Designing an antibody against FlhA

How does an antibody hold a surface where greasy side chains lie beside acids, histidines and exposed backbone? Nonpolar patches call for a close fit, while polar groups need partners to replace the water they lose. This site on the flagellar biosynthesis protein FlhA from Paracoccus alkanivorans poses both problems at once.

The target sequence is: MEALQLHPAWEAEFVKSDGETGRGGGGAITPALSGKLTEAVRKALAENLSSRVVILAPDHRRRMIRAVLASNGIATPVIGLEEVDTSADLHLAGTVQAA

The starting antibody Fv is: VH: EVKLLESGGGLVQPGGSQKLSCAASGFTFSDFWMSWVRQAPGKGLEWIGEIKPDGSTINYTPSLKDKFIISRDNAKNTLYLQMSKVRSEDTALYYCARNYLRSLDYWGQGTTLTVSS VL: DIVMTQAAFSNPVTLGTSASISCRSSKSFENLIAKMALYWYLQKPGQSPQLLIYQGTILHSGVPDRFSSSGSGTDFTLRISRVEAEDVGVYYCAQSAQKPPTFGGGTKLEIK

Predicted structure:
């Protein structure tokens, strides 16, 4: 199973959005950031042709990211890194870049 | 901005019980796994355990499982560590810490538990 | 439990030179995700620990780029280029590849 990791730089963007929306971790993000995240994920998926791809994210952002992707028609599973069993057969295939 | 403040330490008799608290601010506490770590005087760090954001899963170092109870109150932004039957080797500085990407990215200052003989 | 082994002391270093701190695990981290579960912490004198490096090689916010981490399998190394006085303290490696997470015993960095 292949994994696409959210680049750690995304956290700065999410924190900025938290200040603008008054929510942290699991709340809504700005429409602009939602679009940016969606397009970055689409680009990373297009660069990876595997049929078994998951997105690795910080656990506290997992629910929000899944909701954003689902609302934009992306069914790729999102897994929190805190929940990953290291015996799982996961390979890092790429990174969802913030820039 | 992220702040963690432990309290509830002090002097405890052998065989006694104690409950430590960790007050959290500067982040959405209910979204994060949280951990307890201790450090005996002059010694290294020992991970005690962790608790899931909704409290449904609690993991401990196996040798410490029956001594400690971790809980949280998300309405009060507070993490707890309950100890029972304390012994002299439980004398330590007790830290709470926030989990981030399986790391502990912010730590409190710690609260000292001293078990007198 | 996975045991993380560190020497208790580094060789004292001269300011401005490089230092290396070694860490060895009792089990190999061969899975890429498991490799990403290696961390480094610094505890400065009289302070609580602080995260330096997470997910194997990524610097935590505010950590200077003169810190780096490398290694694989069972052997890992933290490197500090151009050591500064503020780098004094005890460096802990840690793993959370397998529960329970475990810390190394710590390596004290001393300035000559």
């Amino acid at each position: 199973m292949e994994a696409l990791q959210l680049h750690p730089a995304w956290e700065a963007e999410f924190v900025k959005s938290d200040g603008e929306t008054g929510r942290g971790g699991g709340g809504a993000i700005t429409p602009a950031l939602s679009g940016k995240l969606t397009e970055a994920v689409r680009k990373a998926l297009a660069e990876n042709l595997s049929s078994r791809v998951v997105i690795l994210a910080p656990d506290h952002r997992r629910r929000m990211i899944r909701a954003v992707l689902a609302s934009n028609g992306i069914a790729t599973p999102v897994i929190g890194l805190e929940e990953v069993d290291t015996s799982a057969d996961l390979h890092l295939a790429g990174t969802v870049q913030a820039a | 901005e992220v702040k963690l403040l432990e309290s509830g330490g002090g002097l405890v008799q052998p065989g006694g019980s104690q409950k430590l608290s960790c007050a959290a601010s500067g982040f959405t506490f209910s979204d994060f796994w949280m951990s307890w770590v201790r450090q005996a005087p002059g010694k290294g760090l020992e991970w005690i355990g962790e608790i899931k954001p909704d409290g449904s899963t609690i993991n401990y170092t196996p040798s410490l499982k029956d001594k400690f109870i971790i809980s949280r109150d998300n309405a009060k932004n507070t993490l707890y560590l309950q100890m029972s039957k304390v012994r002299s080797e439980d004398t330590a500085l007790y830290y709470c810490a926030r989990n981030y990407l399986r790391s502990l990215d912010y730590w409190g200052q710690g609260t000292t538990l001293t078990v007198s003989s | 439990d996975i045991v993380m082994t560190q020497a208790a002391f580094s060789n004292p270093v001269t300011l401005g030179t490089s230092a290396s701190i070694s860490c060895r695990s009792s089990k190999s981290f061969e899975n890429l995700i498991a490799k990403m579960a290696l961390y480094w912490y610094l505890q400065k004198p009289g302070q609580s620990p602080q995260l330096l490096i997470y997910q194997g090689t990524i610097l935590h916010s505010g950590v200077p780029d003169r810190f780096s981490s490398s290694g694989s399998g069972t052997d890992f190394t933290l490197r500090i280029s151009r050591v500064e006085a503020e780098d004094v303290g005890v460096y802990y490696c840690a793993q959370s590849a397998q529960k329970p997470p475990t810390f190394g015993g710590g390596t004290k960095l001393e300035i000559k």

Every structure here is a prediction, and every verdict on binding is drawn from those predictions, with nothing measured. Numbering runs sequentially along each chain, not by an antibody scheme. Antibody residues carry VH or VL, and residues without either belong to the target.

At the start, VH Y100, VH L101 and VH R102 in CDR-H3 lie against a surface that includes P58, H60 and L81. Across the interface, CDR-L1 meets L56, L90 and L92. Each round is compared with the reference, the best design so far.

What does VL L32->D do to the starting design? Computed binding goes up. The leucine in CDR-L1 only rests against L92, whereas aspartate keeps that contact and hydrogen bonds to H91 and the backbone of L92. VL N31 also gains a bond to the backbone of T86. The carboxylate seems to satisfy polar groups that leucine cannot, and this design becomes the reference.

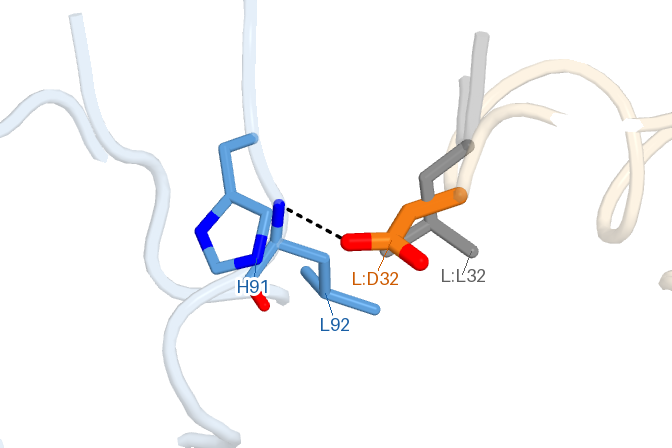
VL L32->D beside target H91 and L92, with the old side chain gray, the new one orange and the target blue. Each close-up shows one of several predicted models, with close polar atoms joined by dashes; the discussion ignores those that don't recur across predictions.

How does VH Y100->N + VH L101->E fare? It ranks far worse, and the antibody can no longer be placed on the target with confidence. In the reference, the tyrosine lies against E11, P58 and H60, and the leucine covers P58 and L81. Losing that nonpolar surface while bringing an acid near E82 is plausibly costly, though the two changes cannot be separated. Both are dropped.

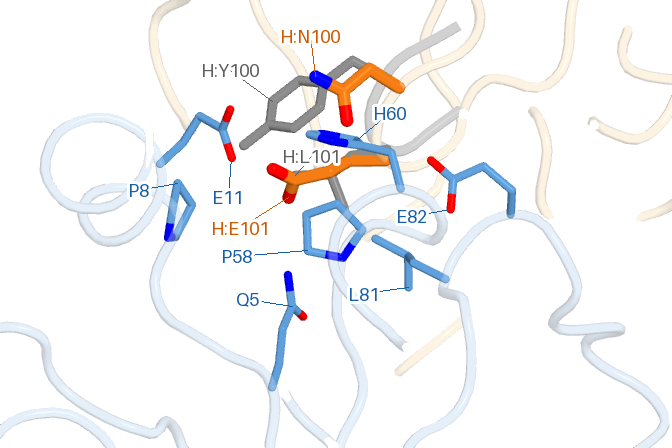
VH Y100->N + VH L101->E among target P8, E11, P58, H60, L81 and E82.

What about VL E30->V? The change is predicted to be neutral. Neither side chain makes a lasting contact with the target from this spot in CDR-L1, so the lost charge appears to matter little. The reference stays.

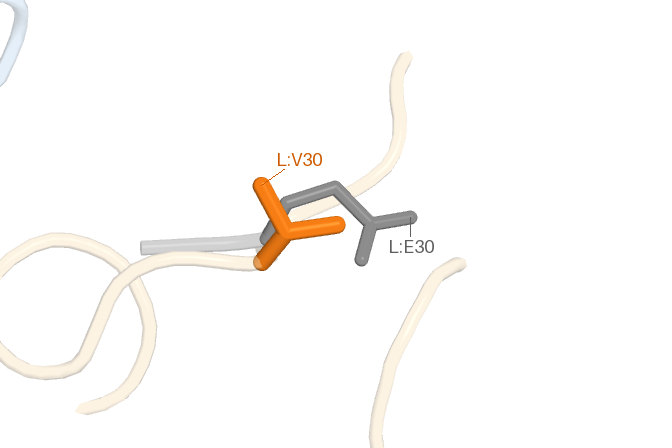
VL E30->V, with no target residue near enough to draw.

What follows from VL T57->S? Computed binding is about the same. This CDR-L2 position has no stable hold on the target with or without its methyl group. VH W33 loses its contact with E82 at no evident cost, and the change is not kept.

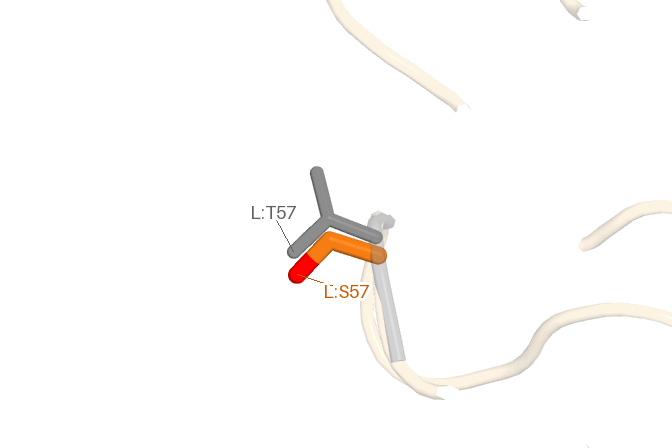
VL T57->S, with no target residue within drawing range.

Where does VH W33->S + VL N31->G lead? This design is expected to be a stronger binder. The CDR-H1 tryptophan gives up its hydrogen bond to D59 and its packing against D59 and E82, and the asparagine gives up its bond to the backbone of T86. Neither replacement engages the target.

The gains appear elsewhere: VH L101 reaches P8, VH D31 bonds to the backbone of G25, and VH R102 bonds to the backbone of E82. Smaller side chains may let the loops settle more closely, although neither change can be credited alone. Both enter the reference.

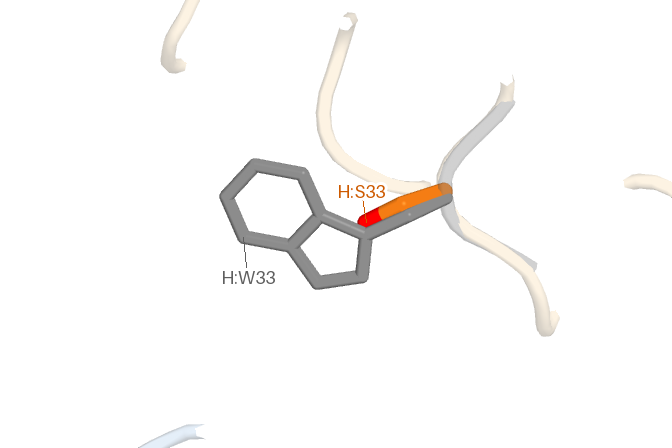
VH W33->S, with the old binder laid onto the new pose and no target residue close enough to draw.

What is the effect of VH L101->V + VL A97->T? The pair ranks level with the reference. Valine still covers P58 and L81, but loses P8 and the backbone bond to E82. In CDR-L3, threonine preserves the backbone bond to T86 without alanine's packing there. VH R102 also lets go of the E82 backbone, while VH S33 gains a bond to E82 and VL I33 reaches L92. Gains and losses may cancel, and neither change is adopted.

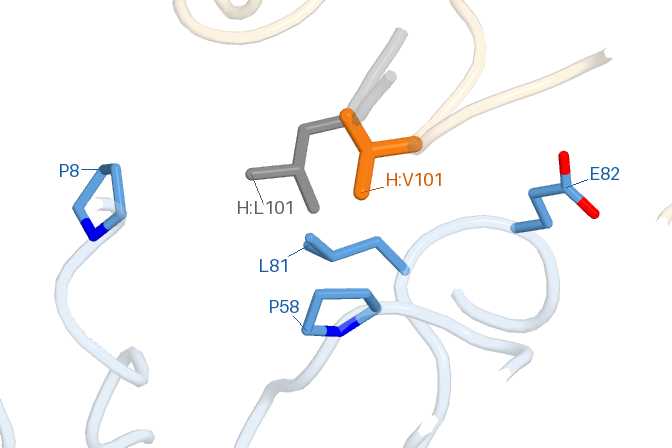
VH L101->V near target P8, P58, L81 and E82.

And VL D32->V + VL I58->L? Again, computed binding hardly moves. Valine trades the aspartate's contact with H91 and its bond to the L92 backbone for nonpolar contact with L90 and L92. In CDR-L2, leucine sits against P8 as isoleucine does. VH D31 and VH L101 lose some contacts too. The aspartate's hydrogen bonding is apparently replaceable in this setting, but the reference is unchanged.

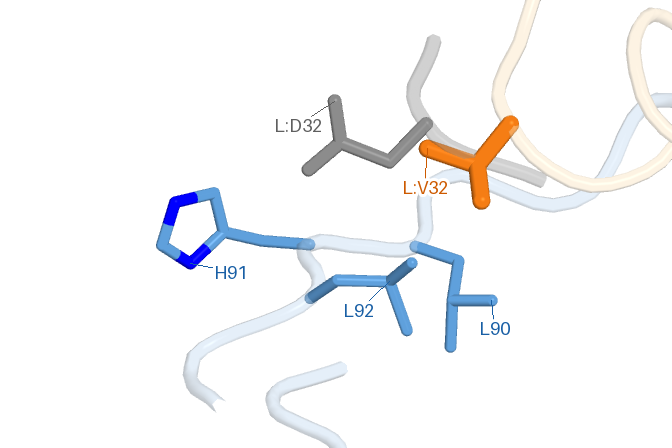
VL D32->V beside target L90, H91 and L92.

What happens with VH F32->Y + VH L101->K? The design is expected to be a much weaker binder, and its position on the target becomes uncertain. The phenylalanine in the reference lies against H60, and tyrosine adds a hydroxyl to that ring. Lysine puts a charge where leucine meets P8, P58 and L81. Both designs with a charge at VH 101 fare badly while the one with valine holds level, which suggests a need for nonpolar character, though each carries a second change. The pair is discarded.

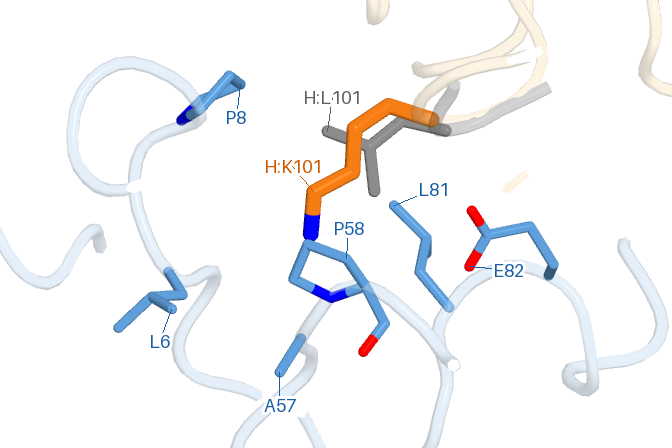
VH L101->K laid onto the earlier design's pose, near target P8, P58, L81 and E82.

How does VH T28->S + VL I33->V compare? Computed binding goes down. The CDR-H1 threonine only grazes G24, and serine has no lasting contact. Valine meets V84, T86 and L90 just as isoleucine does, but may fill the space less well. Bonds from VH D31 and VH R102 to the backbones of G25 and E82 disappear, as does the packing of VL A97 against T86. Either change could be responsible, and neither is kept.

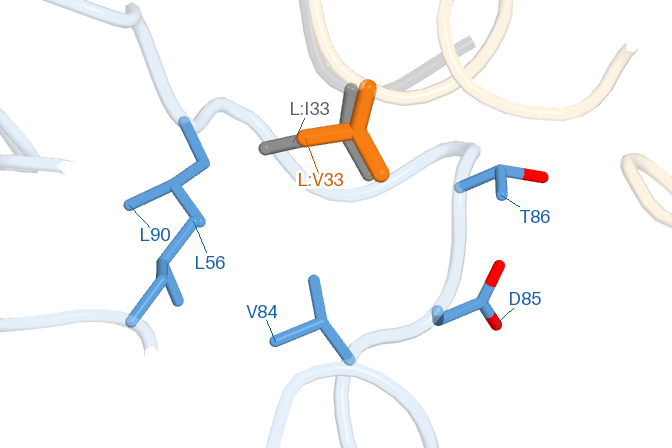
VL I33->V among target L56, V84, T86 and L90.

What comes of VL I33->M + VL Y54->L? The pair is predicted to be beneficial. Methionine retains V84, T86 and L90 and extends to L56, while the framework residue VL 54 lies against P8 as either tyrosine or leucine. A longer, flexible side chain plausibly fits this largely nonpolar patch better, but the framework change may contribute too. Both are carried forward.

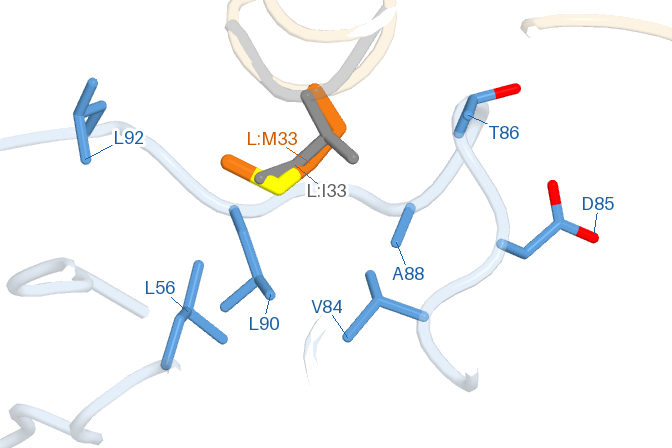
VL I33->M among target L56, V84, T86, L90 and L92.

What does VL E30->V + VL A97->V bring? It ranks better. VL V30 just brushes T86, and VL V97 keeps the backbone bond to T86 that alanine makes. These contacts do little to explain the gain. VL E30->V alone was neutral on an earlier reference, which hints at VL 97 or at the combination without settling the matter. Both valines join the reference.

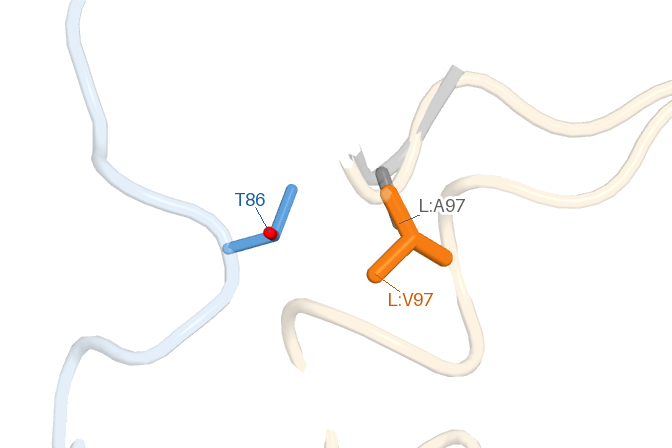
VL A97->V beside target T86.

What if the change is VL V97->I? It is predicted to be neutral. The bond to T86 comes from the antibody's backbone and survives the swap, and the extra carbon finds no new partner. Valine stays.

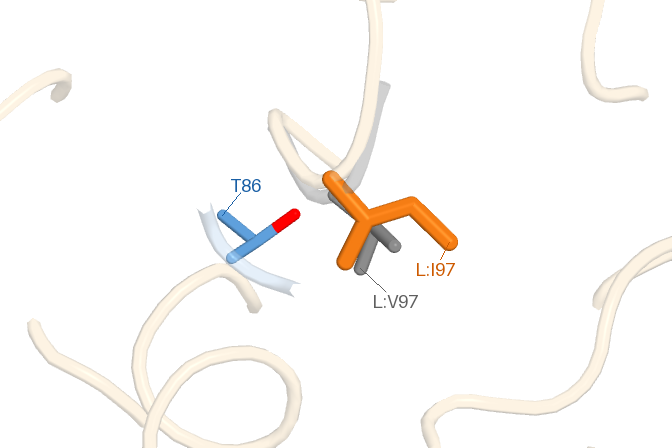
VL V97->I next to target T86.

How does the site respond to VL D32->W? Computed binding falls sharply. Aspartate's hydrogen bonds to H91 and the L92 backbone vanish. Tryptophan instead lies against V84, T86 and L90 and bonds to the backbone of D85, while VL M33 loses L56, V84 and L90. The large ring appears to displace its neighbour from the nonpolar patch, so its new contacts come at a high price. The reference stands.

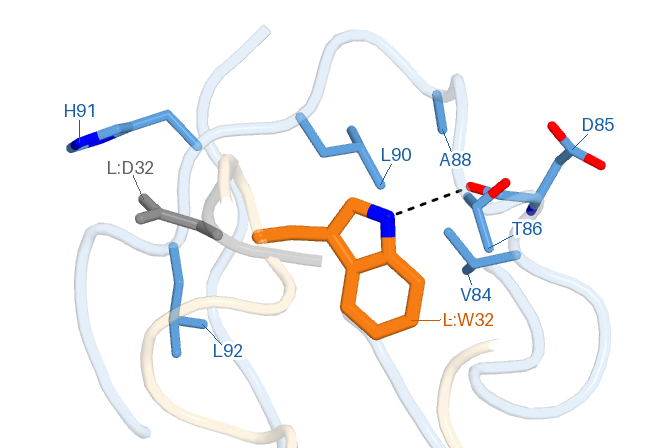
VL D32->W among target V84, D85, T86, L90, H91 and L92.

What of VL D32->I + VL M33->I? This design ranks far worse. VL I32 touches L90 and L92 but cannot make the aspartate's hydrogen bonds, and VL I33 falls short of L56. The backbone pairing of VL A34 with T86 goes, along with the contacts of VL M36 with L92 and VH Y100 with P8. A new bond from VL Q55 to Q5 does not compensate. A similar pairing, VL V32 beside VL I33, was tolerated earlier, so the extra bulk or the altered surroundings may matter as much as the lost bonds. Neither change is retained.

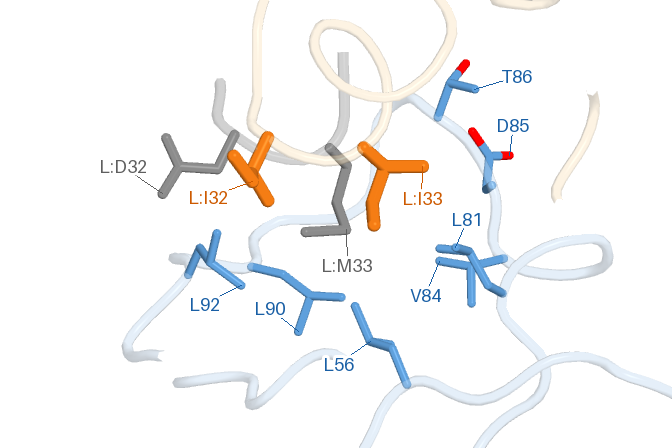
VL D32->I + VL M33->I near target L56, V84, T86, L90 and L92.

What results from VH R102->L + VL V97->I? The pair is predicted to be deleterious. Leucine still rests against E82, but cannot donate the arginine's hydrogen bonds to the backbones of E82 and V84. VL I97 keeps its bond to T86 and adds packing there, while VL D32 loses its bond to H91. Since VL V97->I alone is neutral on this same reference, losing the arginine is the likely cause. The pair is set aside.

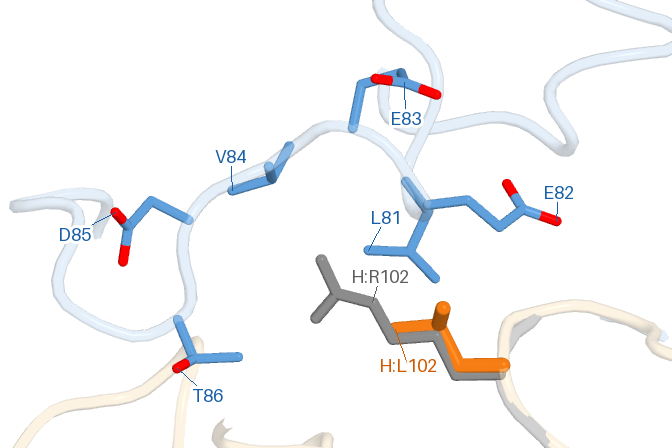
VH R102->L near target L81, E82, E83 and V84.

The best design overall is therefore the reference from round eleven, carrying VH W33->S + VL E30->V + VL N31->G + VL L32->D + VL I33->M + VL Y54->L + VL A97->V. It is expected to be a far stronger binder than the start, and its interface is predicted with confidence.

Its sequence is: VH: EVKLLESGGGLVQPGGSQKLSCAASGFTFSDFSMSWVRQAPGKGLEWIGEIKPDGSTINYTPSLKDKFIISRDNAKNTLYLQMSKVRSEDTALYYCARNYLRSLDYWGQGTTLTVSS VL: DIVMTQAAFSNPVTLGTSASISCRSSKSFVGDMAKMALYWYLQKPGQSPQLLILQGTILHSGVPDRFSSSGSGTDFTLRISRVEAEDVGVYYCAQSVQKPPTFGGGTKLEIK

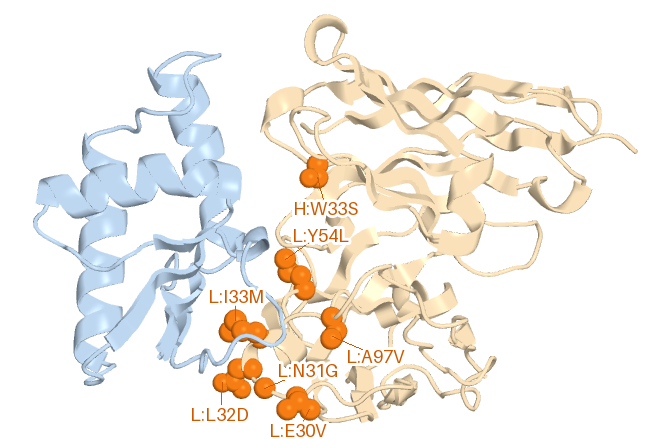
The final complex, with the target pale blue, the binder pale orange and side chains that differ from the start as orange spheres.

So what does this target want? In CDR-H3, the predictions favor keeping an aromatic ring at VH 100 against P8, E11, P58 and H60, and a nonpolar side chain at VH 101 over P58 and L81, though these were only changed in pairs. They favor arginine at VH 102 to bond with the backbones of E82 and V84.

On VL, they favor a compact residue at position 32, with aspartate suited to H91 and the L92 backbone, and a long, flexible nonpolar residue at 33 that spans L56, V84 and L90. The backbones of VL 34 and VL 97 hold T86, and valine or isoleucine serves at VL 97. Small residues at VH 33 and VL 31 are favored together. The predictions argue against bulk at VL 32, stripping the hydrogen bond donors from VH 102, and, less certainly, shortening VL 33 or placing a charge at VH 101.